The target is a DUF3892 domain-containing protein from Leuconostoc: MTKYYIYKVHYTDNHDQFDEVEVFRTIDGQKFSIKTTTKIKRDAMIEKMMAGVIFETIHQKFGSTKWYRGKEIIIDDDSYIKTESSVKKSDNLGRLPEY

The starting nanobody, numbered sequentially along its chain: QVQLVESGGGLVQPGGSLRLSCAASGSISRDYVMGWYRQAPGKQRELVAHITVGGSTKYADSVKGRFTISRDNAKNTVYLQMNSLKPEDTAVYYCNEQRVRRLGGGLIRYLGYGSWGQGTQVTVSS

The two are predicted to dock like this:
Amino acid sequence: MTKYYIYKVHYTDNHDQFDEVEVFRTIDGQKFSIKTTTKIKRDAMIEKMMAGVIFETIHQKFGSTKWYRGKEIIIDDDSYIKTESSVKKSDNLGRLPEY
Amino acid sequence: QVQLVESGGGLVQPGGSLRLSCAASGSISRDYVMGWYRQAPGKQRELVAHITVGGSTKYADSVKGRFTISRDNAKNTVYLQMNSLKPEDTAVYYCNEQRVRRLGGGLIRYLGYGSWGQGTQVTVSS
Repeated sequence: MTKYYIYKVHYTDNHDQFDEVEVFRTIDGQKFSIKTTTKIKRDAMIEKMMAGVIFETIHQKFGSTKWYRGKEIIIDDDSYIKTESSVKKSDNLGRLPEY
Repeated sequence: QVQLVESGGGLVQPGGSLRLSCAASGSISRDYVMGWYRQAPGKQRELVAHITVGGSTKYADSVKGRFTISRDNAKNTVYLQMNSLKPEDTAVYYCNEQRVRRLGGGLIRYLGYGSWGQGTQVTVSS
């Protein structure tokens, strides 16, 4: 099963949608390498999710070299991309570094 | 367990219109998303449009304003109205049933691509 960990996000200027994420790819569904990163545009991410690929957020506390798993990314019925249920019509990937 | 049959393809001049149909039968889930995909020779299959259980639609940038996806739930049929056709729209068009699980709160988990149809050829040529 292919899985990506999102560690950075680029939101559009008005912050209603992201347009790109930067990810680590898993090696065996759980392990990943911080040496191998890639950027995925929003539409490509949606296509991968529709094909069954799992995306989760991953976080690094300030001043730490350790990574902590966040939340799985889900699509609502209006195609907004979120880590939790919300009535707001916008993307929300939680608290991630922005670029 | 779902069978999909596409129809409505053909040869049309630039600027013309076609309407594709995708009839679904078999063990149809309450929770499904239907989509149209296309594949031109030498290219990867790409999403053209999809329509969710709630009726929300999404389109590829290259077809926005020209193509319209719609659904008739009573007939388990999804349509793709293609207007203002261009030669670059030439491709085999495939219908796909997306397997999903509702998680509550309007959230949907996609479980992967389910059934595909055999495809219908659309050729736009003068």

All structures and binding effects described here are predicted by computation, not measured in a laboratory.

## Candidate 1

Gly106→Arg, in CDR3, ranks about the same as the starting design, which remains the parent (the best design so far). Arginine keeps the backbone hydrogen bond to target Asp77, rests against that residue and adds a salt bridge to Asp78. Losses elsewhere, including binder Lys58's salt bridge to target Asp43, may cancel the benefit.

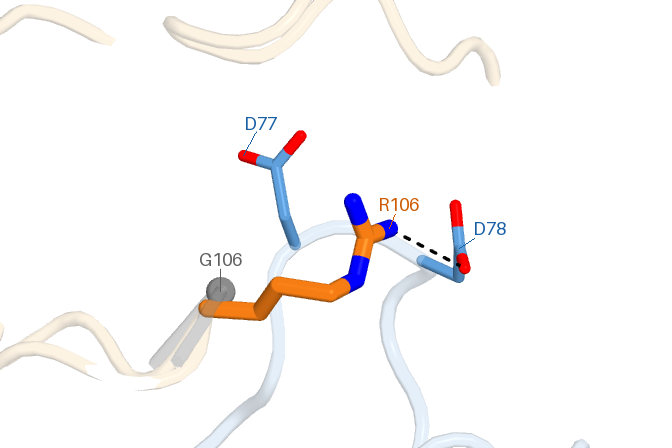
Gly106→Arg beside target Asp77 and Asp78, with the old side chain gray, the new one orange and target residues blue. Dashes in these pictures mark polar contacts in a single prediction; a bond that most other predictions lack is treated as absent in the text.

## Candidate 2

Tyr110→Thr, in CDR3, is a large predicted loss. Tyrosine lies against target Met50 and Ile75, whereas the threonine variant cannot be placed reliably on the target. The small side chain probably cannot cover this hydrophobic patch as the ring does.

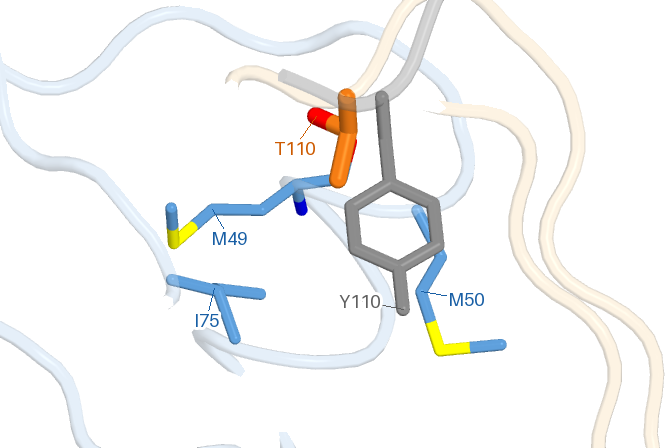
Tyr110→Thr with target Met49, Met50 and Ile75.

## Candidate 3

Gly112→Ser, also in CDR3, ranks worse. Glycine only grazes target Met50, Ala51 and Gly52, yet serine leaves the binding mode uncertain. The loop may need glycine's small size or its unusual backbone freedom.

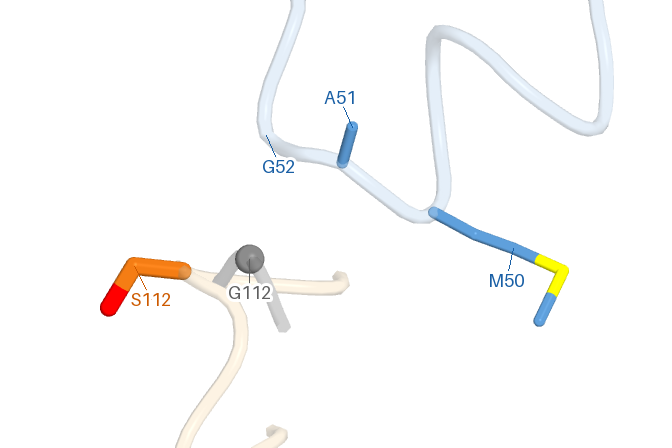
Gly112→Ser near target Met50, Ala51 and Gly52.

## Candidate 4

Leu111→Phe leaves predicted binding essentially unchanged and is not kept. Either side chain merely brushes target Gly52, so a ring at this CDR3 position seems to have little to grip.

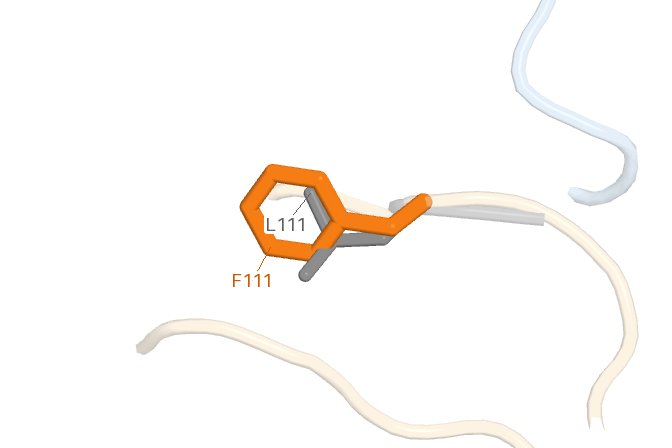
Leu111→Phe, with no target residue close enough to draw.

## Candidate 5

Gly54→Glu, in CDR2, makes a poorer predicted binder. The glycine backbone hydrogen-bonds to target Asp77, while the variant has no dependable placement. Repulsion between the carboxylates is a plausible cause, as is strain in the loop.

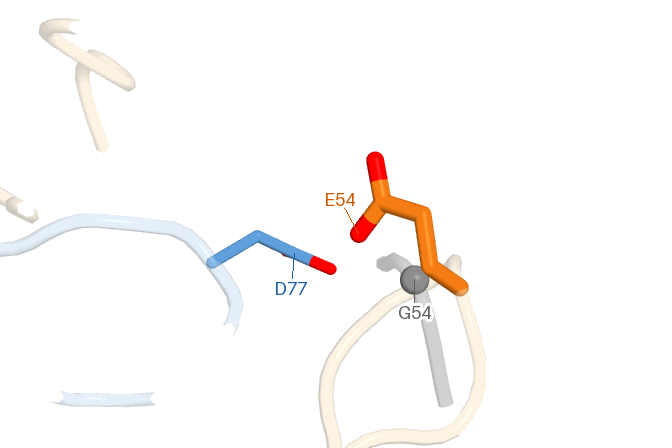
Gly54→Glu laid onto the parent's pose, beside target Asp77.

## Candidate 6

Lys58→Leu, in CDR2, ranks better and becomes the parent. A salt bridge to target Asp43 gives way to packing against Ile46 on the same helix. Binder Leu47, in the framework, also gains contact with target Glu47 and Met50. Exposed salt bridges compete with water, so burying nonpolar surface may be worth more here.

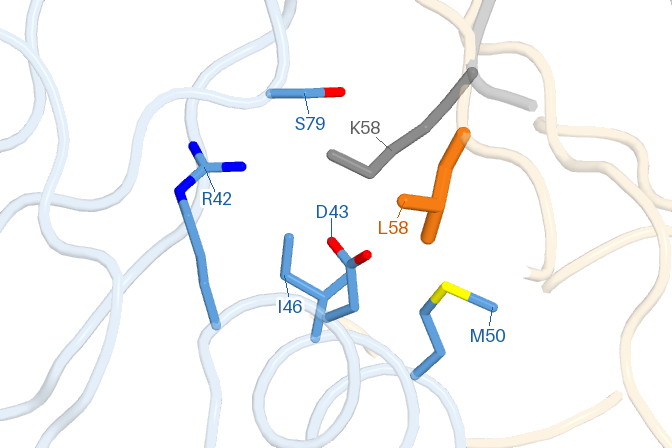
Lys58→Leu with target Asp43, Ile46 and Met50.

## Candidate 7

Thr52→Ser/Ser56→Thr is a predicted gain, and both CDR2 replacements carry forward. Ser52 preserves the hydrogen bond to the backbone of target Asp77. Thr56 still leans on target Asp78 but drops a hydrogen bond to its backbone. Binder Val53 and Ile108 gain packing against target Asp77 and Ile75, respectively, which suggests a closer fit, though neither replacement can be credited alone.

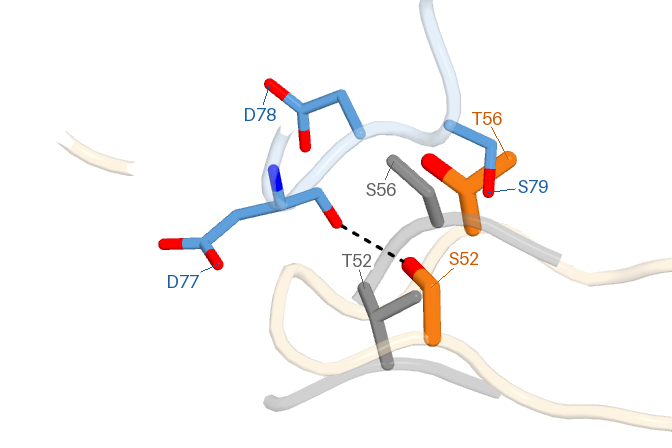
Thr52→Ser/Ser56→Thr beside target Asp77, Asp78 and Ser79.

## Candidate 8

With Gln98→Val/Leu107→Lys in CDR3, the design ranks far worse. Val98 touches target Met50 but lacks glutamine's hydrogen bond to its backbone. Lys107 retains leucine's contacts with target Ile74 and Ser85 but loses Asp76. Placing a charge against nonpolar Ile74 may be costly, although either replacement could be responsible.

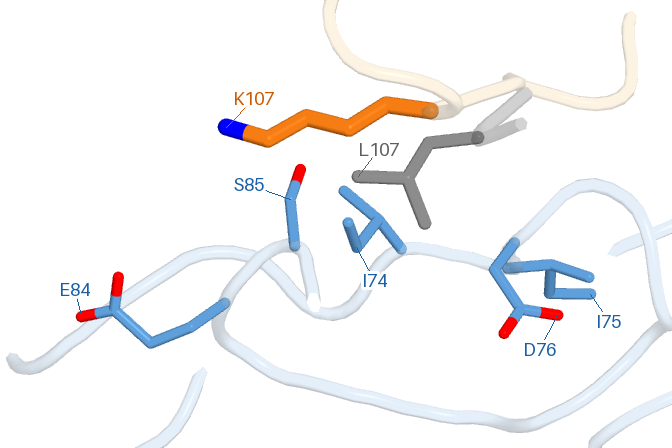
Leu107→Lys with target Ile74, Asp76 and Ser85.

## Candidate 9

Leu103→Ser/Leu107→Asn gives a much poorer predicted binder. In the parent, both CDR3 leucines press against target Ile74. Ser103 makes no lasting contact, while Asn107 stays on Ile74 and hydrogen-bonds to target Ser85 but loses Asp76. The new bond apparently cannot repay the loss of hydrophobic cover.

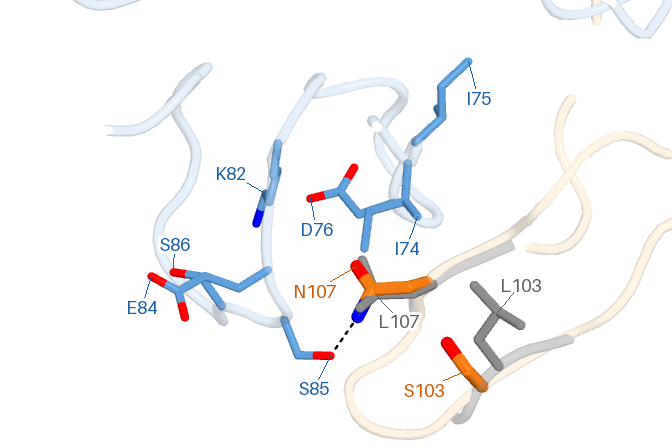
Leu103→Ser/Leu107→Asn near target Ile74, Asp76 and Ser85.

## Candidate 10

Gly106→Arg, now on the parent with the revised CDR2, is a large predicted loss. The backbone bond to target Asp77 persists and the salt bridge to Asp78 forms again, but arginine also reaches target Val87 and approaches positively charged Lys89. That repulsion, with reduced packing by binder Leu58, Ile108 and Tyr110, may explain the drop.

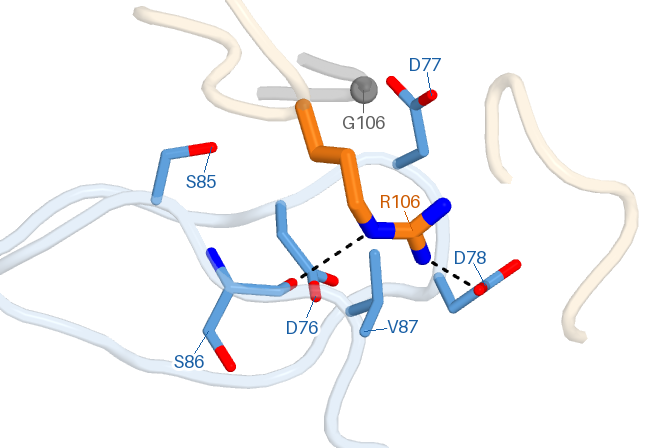
Gly106→Arg with target Asp77, Asp78 and Val87.

## Candidate 11

Arg102→Ser, in CDR3, ranks worse. Arginine forms a salt bridge with target Asp77, whereas serine finds no consistent partner. A long, positive side chain seems well placed here to complement the target's acidic loop.

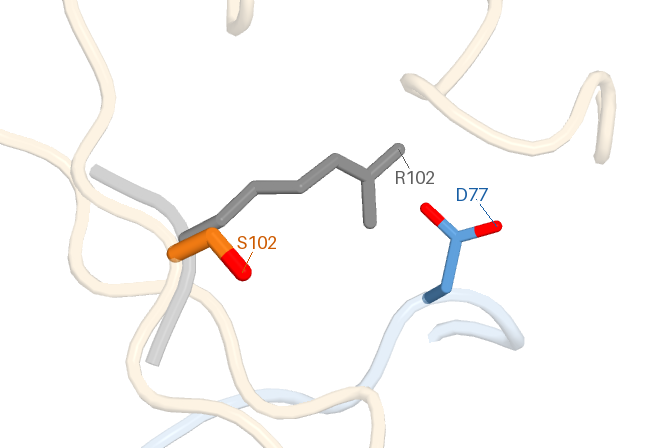
Arg102→Ser beside target Asp77.

## Candidate 12

Gly106→Gln/Gly112→Arg ranks far worse. In the parent, these CDR3 glycines bond to the backbone of target Asp77 and skim Met50 to Gly52, respectively. The variant yields no trustworthy complex, so crowding is a possible cause that contacts cannot confirm.

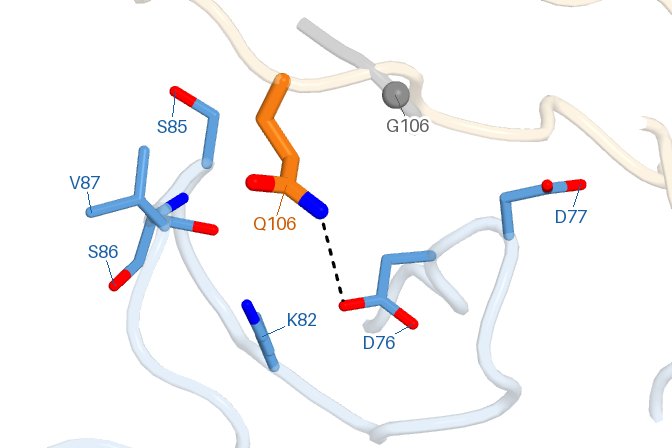
Gly106→Gln near target Asp76, Asp77 and Ser85.

## Candidate 13

Gly105→Glu, in CDR3, produces a better predicted binder and the next parent. Glycine hardly reaches target Ser85, but glutamate hydrogen-bonds to it. A carboxylate is a good hydrogen-bond acceptor, and this added link probably accounts for the gain.

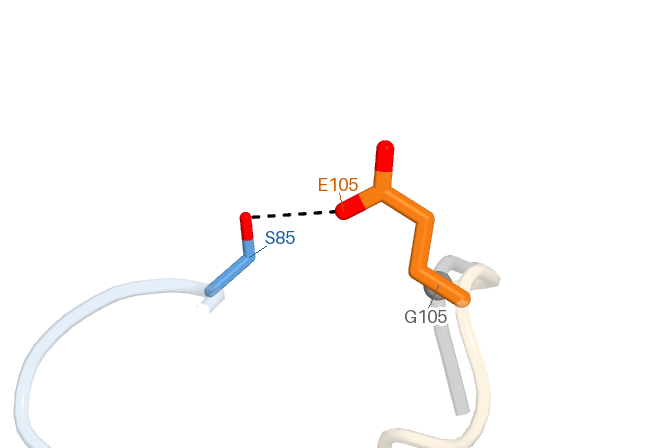
Gly105→Glu beside target Ser85.

## Candidate 14

Tyr110→Thr/Gly112→Ala brings a large predicted loss. The parent's tyrosine covers target Met49, Met50 and Ile75, with the glycine just touching the same area, while the variant's position is unresolved. Removing the ring was very costly alone and could suffice here, so alanine's share is unknown.

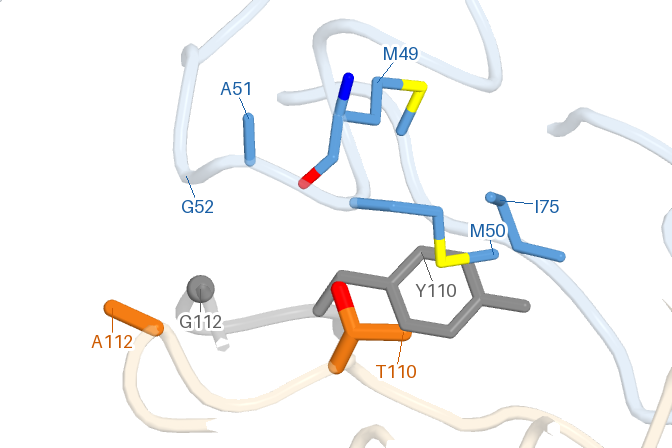
Tyr110→Thr/Gly112→Ala with target Met49 to Gly52 and Ile75.

## Candidate 15

On the parent carrying Glu105, Gly106→Arg ranks worse. Arginine again keeps the backbone bond to target Asp77 and pairs with Asp78, but binder Glu105 loses its bond to target Ser85. In each background so far, this salt bridge comes with losses elsewhere, which may be why it brings no gain.

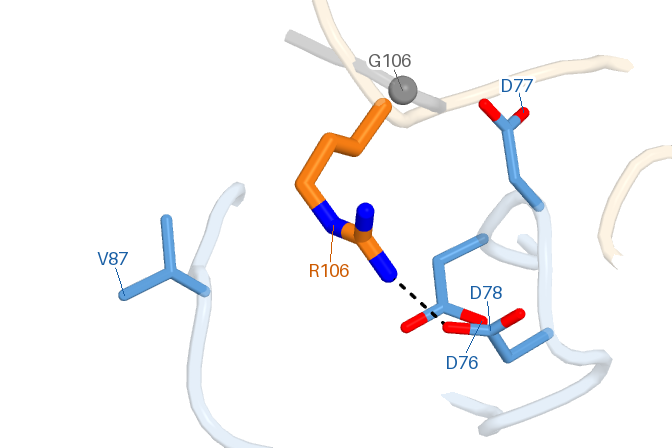
Gly106→Arg near target Asp76, Asp77, Asp78 and Val87.

## Candidate 16

Gln98→Lys, in CDR3, is a predicted gain and is kept. Lysine, with its long aliphatic stem, still lies against target Met50, but glutamine's hydrogen bond to that backbone disappears, as does binder Thr56's contact with target Ser79. These contacts do not explain the improvement. The bond does appear dispensable, which casts more suspicion on Leu107→Lys in candidate 8 without clearing valine.

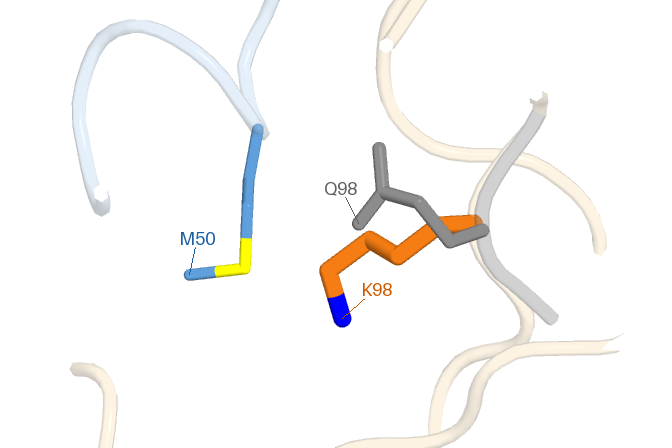
Gln98→Lys beside target Met50.

## The resulting design

Candidate 16 is the best overall. It carries Thr52→Ser/Ser56→Thr/Lys58→Leu/Gln98→Lys/Gly105→Glu, ranks far better than the start and has a confidently predicted interface.

Its sequence: QVQLVESGGGLVQPGGSLRLSCAASGSISRDYVMGWYRQAPGKQRELVAHISVGGTTLYADSVKGRFTISRDNAKNTVYLQMNSLKPEDTAVYYCNEKRVRRLGEGLIRYLGYGSWGQGTQVTVSS

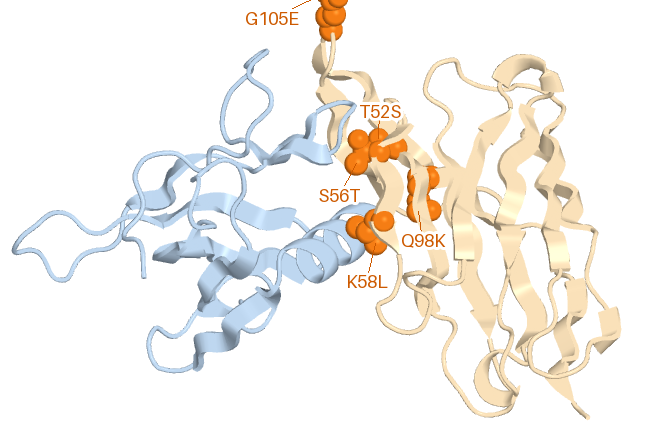
The final complex, with the target pale blue, the binder pale orange and side chains that differ from the start as orange spheres.

## What this target wants

The predictions favor hydrophobic cover at several sites: binder Tyr110 over target Met49, Met50 and Ile75, binder Leu103 and Leu107 on target Ile74, and binder Leu58 on target Ile46. Beside target Met50, they prefer lysine to glutamine at position 98.

Around target Asp77 and Asp78, they favor a positive charge at binder position 102 and the small polar pair Ser52 and Thr56. The backbones of binder Gly54 and Gly106 bond to Asp77, and that of Ile108 to target Ile75. Glutamate is preferred to glycine at position 105, although its bond to target Ser85 is not among the final model's contacts.

The predictions argue against shrinking Tyr110, making the Leu103 and Leu107 pair polar, or replacing glycines 54, 106 and 112, where nothing tried helps. They also caution against valuing a salt bridge in isolation: the design ranks better when Leu58 replaces one and never improves when Arg106 adds one.